The surface this nanobody covers on its target, a DUF6894 family protein from an unclassified Methylobacterium, is a hydrophobic patch between a helix and neighbouring strands, bordered by acidic side chains. Every structure and effect described here is computed, and none rests on a binding measurement.

Target sequence: MSERFYFDLTNGLSTISDEVGVSAIDLDDAIRQAGEALAEMREDNELANDADQWMMIIRNASGKTVRVLPVIPRDPAAAMAS

Starting nanobody: QVQLQESGGGLVQPGGSLRLSCAASGRTFSTYAMGWFRQAPGKGREFVASISWDGGSTDYTDSVKGRFTISRDNAKNTMYLQMNNLKPEDTATYYCARIYPGLPIAVFLVLSHWGQGTQVTVSS

Co-folded model of the target and the binder:
Amino acid sequence: MSERFYFDLTNGLSTISDEVGVSAIDLDDAIRQAGEALAEMREDNELANDADQWMMIIRNASGKTVRVLPVIPRDPAAAMAS
Amino acid sequence: QVQLQESGGGLVQPGGSLRLSCAASGRTFSTYAMGWFRQAPGKGREFVASISWDGGSTDYTDSVKGRFTISRDNAKNTMYLQMNNLKPEDTATYYCARIYPGLPIAVFLVLSHWGQGTQVTVSS
Repeated sequence: MSERFYFDLTNGLSTISDEVGVSAIDLDDAIRQAGEALAEMREDNELANDADQWMMIIRNASGKTVRVLPVIPRDPAAAMAS
Repeated sequence: QVQLQESGGGLVQPGGSLRLSCAASGRTFSTYAMGWFRQAPGKGREFVASISWDGGSTDYTDSVKGRFTISRDNAKNTMYLQMNNLKPEDTATYYCARIYPGLPIAVFLVLSHWGQGTQVTVSS
């Protein structure tokens, strides 16, 4: 059983809407998949220099915002704990 | 770090053909979806085509359907884009990239760093 989640981006000036979304088991799974992808992009130097300006707004299939997260984690201690 | 190298661009006449290649480093190529993107002068970067990890699923932007074919050879860690019946509007810098299924392509386009690409110019 899976659900569809949509990841909009905003930097406070522009908002880019996700009209396609991704499938995930639940919200925690959607966040984990996105977080792993972003972490891998960062380790590979694939993230754009301005990536730290963006926040993800995660919407469920009903269109409701269920989480807001920075693209780049702001807590260095959490990043090191992994 | 993942390393990708595009090649095969050039100058061709309308109606001509080119085959682009994207060579990947590392043994994880066969576990990732891959895609081709392009950017014409003065325009935003756009999705062209994608291919699943095993080659079993492909997708194309409408303007290239029937003319472009994406493929991959996992034994060679290489993805290809066969471009037939090229038109002046196909003129662009072409880029290959890993696709991260946990992120929608629209998000990936905004957040990804982009390298040099390979230039395709369709002109007489």

Numbering runs sequentially along each chain, without an antibody scheme. The binder works mainly through CDR3. Its Tyr100 and Leu103 lie against the target's helix, Pro104, Val107, Val110 and Leu111 cover the strands and adjoining loops, and Arg98 pairs with the target's Glu40 and Asp44. Each variant is made from, and compared with, the best design so far, called the reference. All mutations are in the binder.

V107K gives much lower predicted affinity. Val107 rests on the target's Phe7 and Leu9, whereas the lysine variant cannot be placed reliably. Burying a charge against these nonpolar side chains is probably too costly.

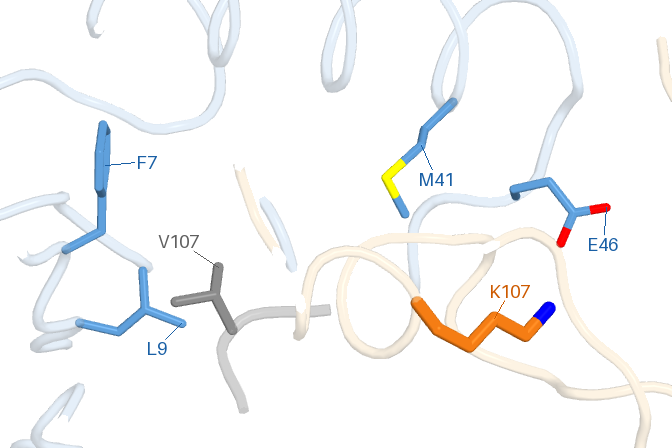
V107K overlaid on the earlier pose near target Phe7, Leu9, Met41 and Glu46, with the old side chain gray, the new one orange and target residues blue. These views use one predicted model apiece and draw its polar contacts as dashes; the discussion ignores those that don't recur across predictions.

With P101D, predicted affinity is higher, and this variant becomes the reference. The proline grazes the target's Val22, and the aspartate only brushes Gln33 and Ala37. Such faint contacts do not explain the gain.

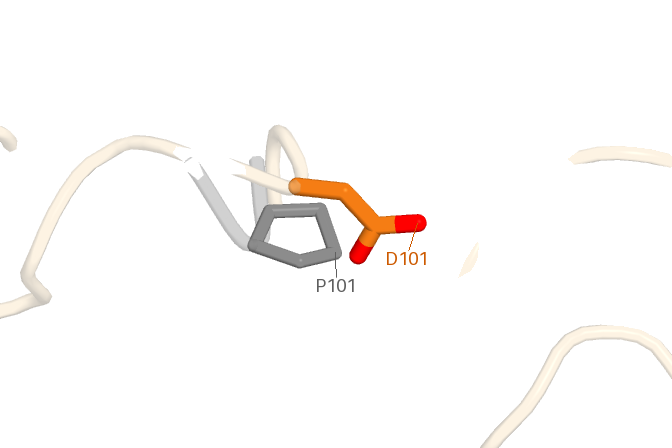
P101D, with no target residue close enough to be drawn.

R98K+L111N+S112F lowers predicted affinity sharply and leaves the binding position uncertain. In the reference, Arg98 makes salt bridges, Ser112 is marginal, and Leu111 sits among the target's Leu9, Ala51, Trp54 and Val71 while its backbone hydrogen-bonds to Ala48. A polar asparagine seems ill suited to that pocket, but the three mutations cannot be separated.

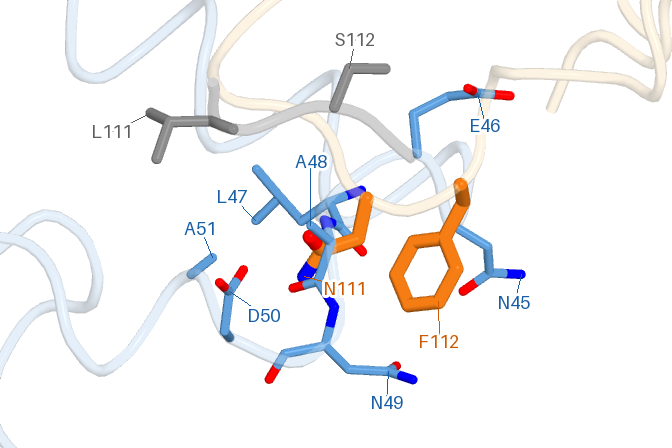
L111N and S112F overlaid on the earlier pose beside the target loop from Asn45 to Ala51.

Predicted affinity is lower for W53S+V110A. Binder position 53, in CDR2, has no lasting contact with either side chain. Val110 fits against the target's Leu9, Ile16 and Trp54, while alanine hardly reaches the first two and loses the tryptophan. Lost packing is the likelier cause, despite a new hydrogen bond from Ser112 to the target's Glu46.

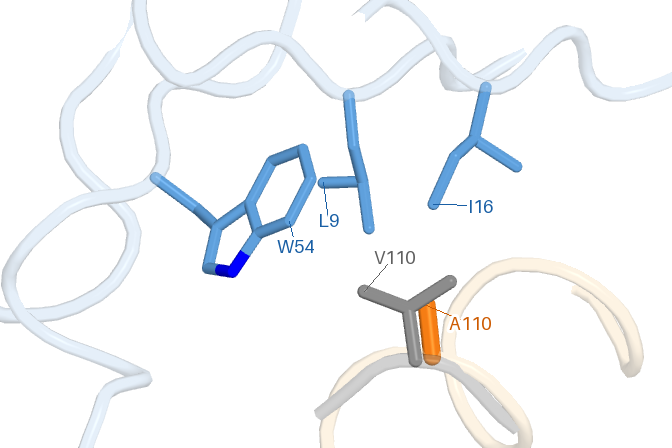
V110A with target Leu9, Ile16 and Trp54.

A106S+F108Y raises predicted affinity, and both mutations enter the reference. Ala106 just touches the target's Ser17, while serine also skims Phe7, Ile16 and Asp18. Tyr108 keeps the phenylalanine's contact with the target's Met41. Meanwhile Pro104 loses target Gly21, and Val107 loses target Phe7. The added hydroxyls may suit partly exposed sites, but the contacts give no clear explanation.

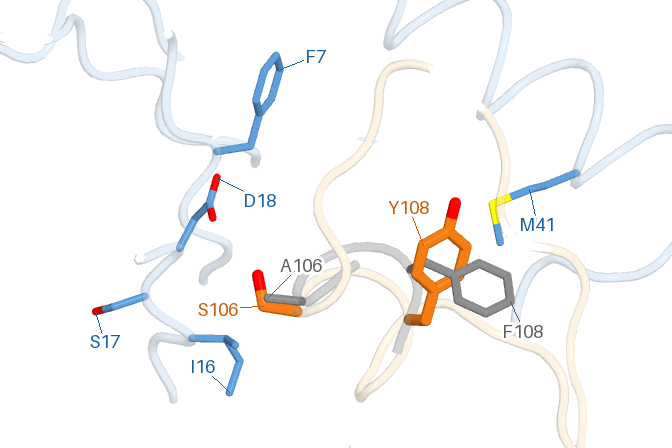
A106S and F108Y with target Phe7, Ile16, Ser17, Asp18 and Met41.

For L103F+S112R, predicted affinity is far lower. Leu103 nestles against Ala34, Ala37 and Leu38 of the target helix, and phenylalanine trades Ala34 for Met41. Arg112 gains a salt bridge to the target's Glu46, while Leu111 loses its contact with Ala51. The ring may be too bulky for the shallow spot that the alanines provide, though this pair alone cannot establish that.

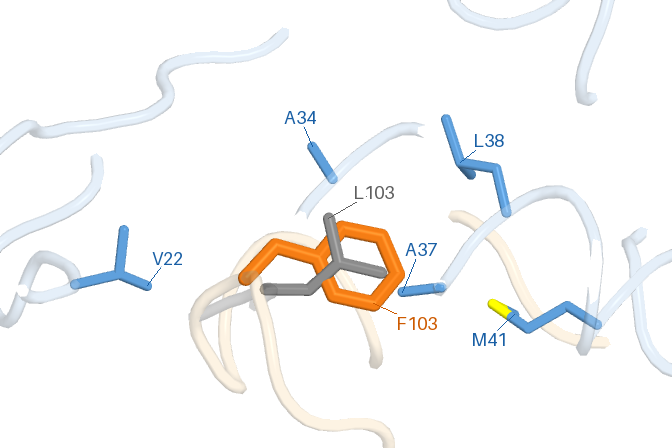
L103F with target Val22, Ala34, Ala37, Leu38 and Met41.

L103K brings a large drop in predicted affinity. Leucine's fit against the helix gives way to a complex with no dependable arrangement. Lysine has a long aliphatic stem, but its charged tip is presumably unwelcome on this nonpolar face.

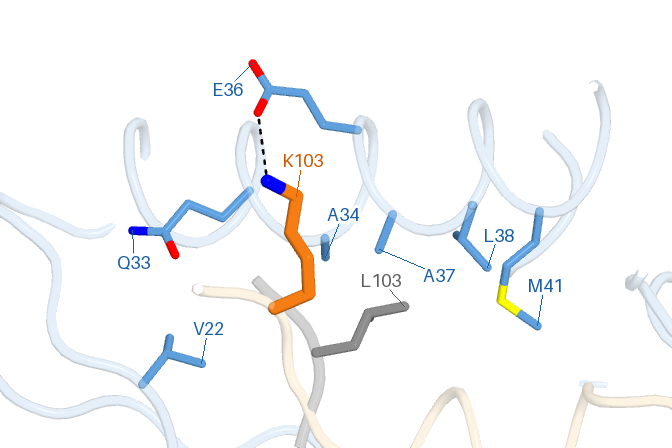
L103K with target Val22, Gln33, Ala34, Glu36, Ala37, Leu38 and Met41.

The S112G variant has lower predicted affinity. Serine and glycine both lightly touch the target's Met41, Glu46 and Ala48, but Val107 loses its hold on target Leu9. Glycine's flexibility may loosen CDR3, so that the cost appears elsewhere in the loop.

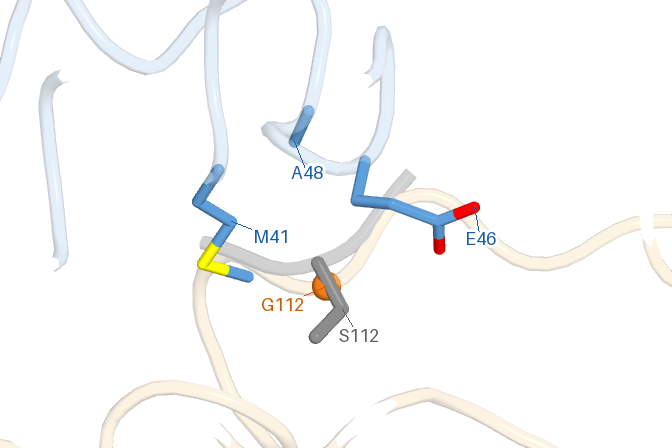
S112G with target Met41, Glu46 and Ala48.

Predicted affinity falls steeply with P104N+V110F+L111W, and no reliable binding mode emerges. Pro104 normally lies on the target's Phe7, Asp18 and Val22, while Val110 and Leu111 flank its Trp54. The larger aromatics may overfill that site, and losing proline may relax the loop. Any of the three could be responsible.

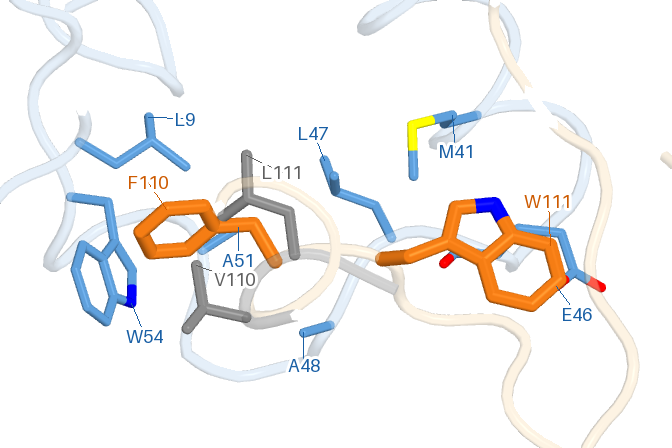
V110F and L111W overlaid on the earlier pose near target Leu9, Met41, Glu46 to Ala48, Ala51 and Trp54.

S112R by itself gives lower predicted affinity. Arginine replaces serine's light contacts with packing and a salt bridge at the target's Glu46, but the binder's His113 stops packing against that glutamate. The new pairing may simply displace a useful contact. The drop is smaller than with L103F+S112R, which suggests that the phenylalanine did harm of its own.

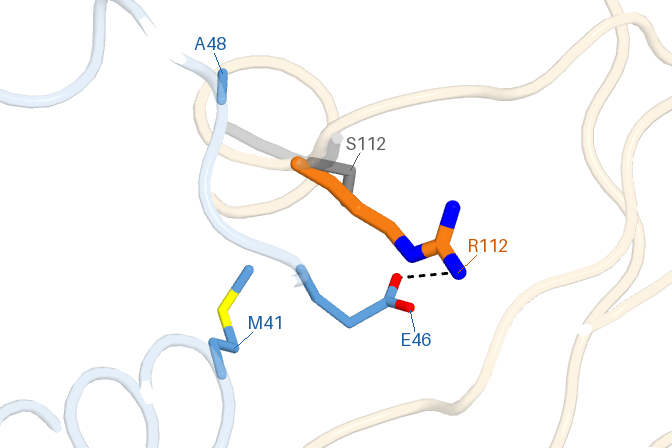
S112R with target Met41, Glu46 and Ala48.

With S106M, predicted affinity goes down. Serine skirts the target's Phe7, Ile16, Ser17 and Asp18, while methionine retains only slight contact with Ile16 and Ser17. The longer side chain apparently finds no pocket at this edge.

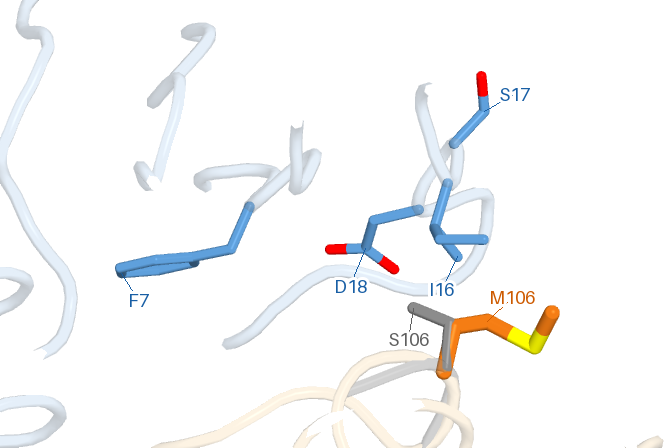
S106M with target Phe7, Ile16, Ser17 and Asp18.

V107G makes predicted affinity much lower. Valine's contact with the target's Leu9 is removed, and the binder's placement becomes uncertain. Together with V107K, this suggests that the position needs nonpolar bulk, since both adding a charge and removing the side chain are costly.

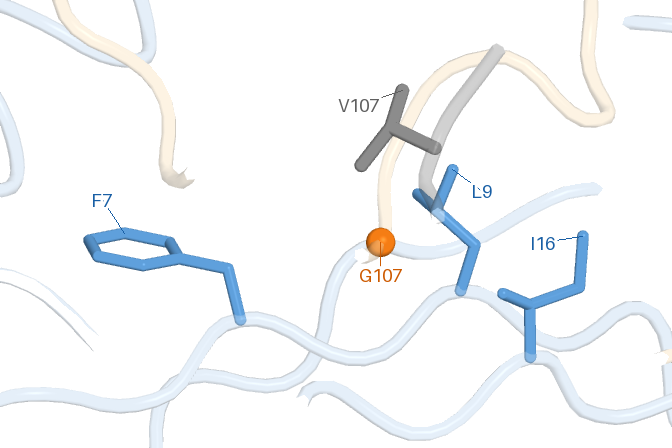
V107G with target Phe7, Leu9 and Ile16.

Y100K leads to lower predicted affinity. Tyr100 lies along the target's Ala37, Glu40 and Met41 and hydrogen-bonds to Asp44. Lysine keeps the packing and forms salt bridges with Glu40 and Glu46, but gives up Asp44, while the binder's Arg98 switches from Glu40 to Glu46. Positive charge alone is evidently not enough here.

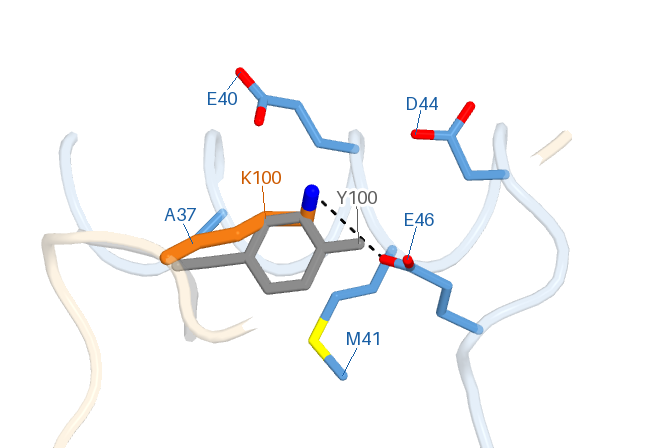
Y100K with target Ala37, Glu40, Met41, Asp44 and Glu46.

Predicted affinity is higher with I99L+Y100R+S112R, and all three mutations pass into the reference. Binder position 99 has no persistent contact before or after. Arg100 keeps tyrosine's packing and forms salt bridges with the target's Glu40, Asp44 and Glu46, while Arg112 now leans on Met41. The binder's Tyr32 gains packing and a hydrogen bond at Glu40, and Arg98 moves from Glu40 to Glu46. Leu111 loses target Ala51, and His113 loses its packing against Glu46.

Arginine's broad guanidinium group may span the acidic cluster better than lysine's amine. That is an inference, because Y100R is never tested alone. Since S112R was unfavorable by itself, its effect either depends on its neighbours or is outweighed by them.

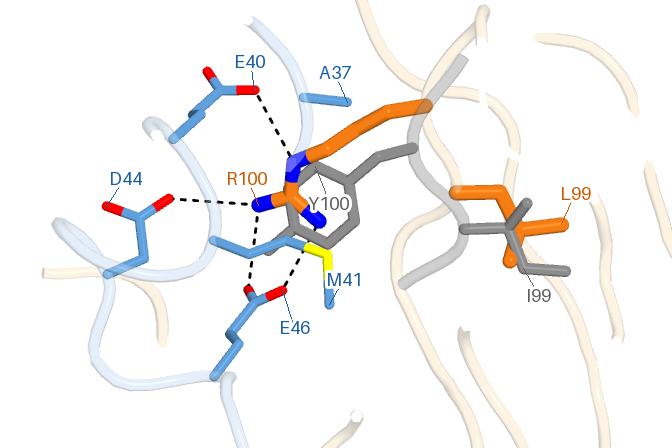
Y100R and I99L with target Ala37, Glu40, Met41, Asp44 and Glu46.

R98K+P104L results in far lower predicted affinity, with no trustworthy placement on the target. In the reference, Arg98 bridges to the target's Asp44 and Glu46, and Pro104 covers Phe7, Asp18 and Val22. Lysine keeps the charge and leucine the nonpolar character, so shape or loop rigidity may matter, though neither mutation is isolated.

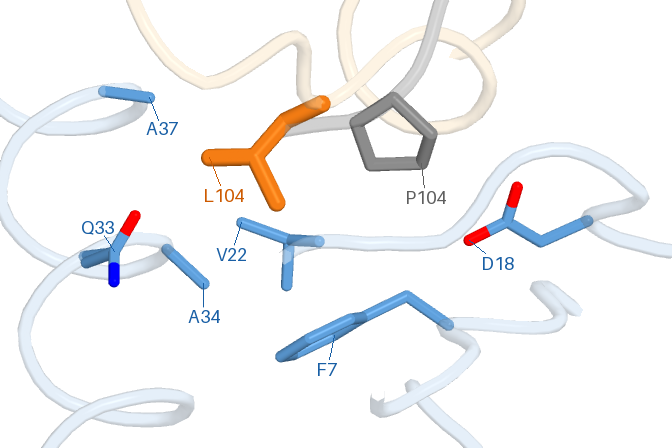
P104L with target Phe7, Asp18, Val22, Gln33, Ala34 and Ala37.

For R98G+V110N+R112Y, predicted affinity is lower. Gly98 loses arginine's salt bridges, and Asn110 keeps the target's Ile16 but not Leu9 or Trp54. Tyr112 contacts the target's Met41 and also Glu46, and His113 gains packing against Glu46 and Leu47. These additions seem insufficient to offset the losses. A binding position survives without Arg98, so that residue is not strictly required for one.

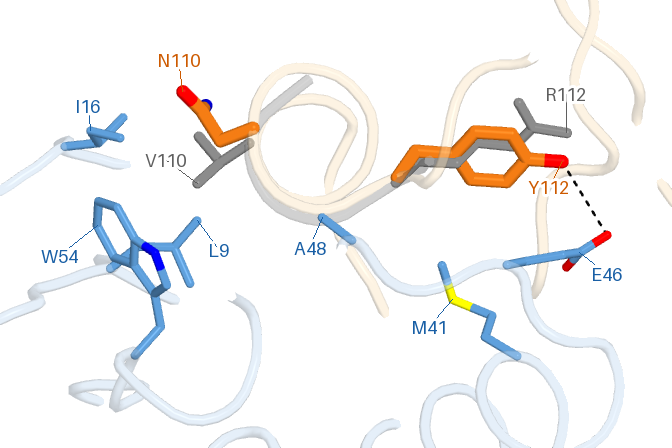
R112Y and V110N with target Leu9, Ile16, Met41, Glu46, Ala48 and Trp54.

The best design overall carries I99L+Y100R+P101D+A106S+F108Y+S112R. Its predicted affinity is much higher than that of the starting nanobody, and its interface is modelled with confidence. The unmutated Arg27 of CDR1 also forms salt bridges with the target's Glu40, Glu43 and Asp44.

Final sequence: QVQLQESGGGLVQPGGSLRLSCAASGRTFSTYAMGWFRQAPGKGREFVASISWDGGSTDYTDSVKGRFTISRDNAKNTMYLQMNNLKPEDTATYYCARLRDGLPISVYLVLRHWGQGTQVTVSS

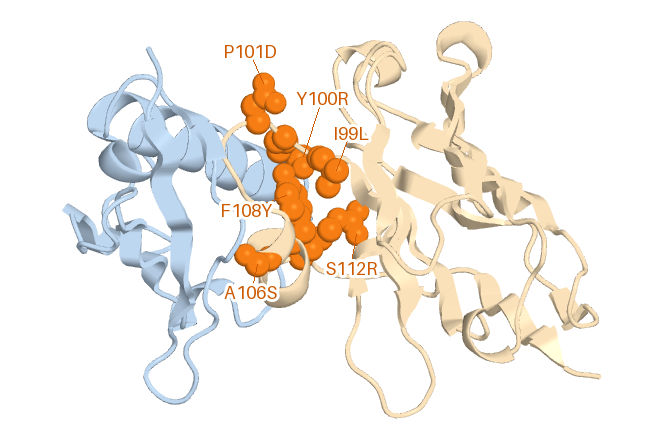
The final complex, with the target pale blue, the binder pale orange and side chains that differ from the start as orange spheres.

For this target, the predictions favor a CDR3 with modestly sized nonpolar side chains at its centre. The firmest evidence is for Leu103 against the target helix and Val107 against target Leu9. Pro104 over the strands, and Val110 and Leu111 around target Trp54, also appear important, although they were changed only in combinations. Backbone hydrogen bonds from Leu111 and His113 hold the target's loop at Ala48 and Glu46.

Around that centre, the predictions favor arginines at binder positions 98 and 100 facing the target's acidic cluster, aspartate at 101, a small residue at 106 and an aromatic ring at 108. Arginine at 112 is supported only alongside Leu99 and Arg100. They argue against lysine at 100, 103 or 107, glycine at 107 or 112, and probably bulky rings or polar groups in the nonpolar centre. An added salt bridge is not reliably a predicted gain, particularly when it displaces an existing contact.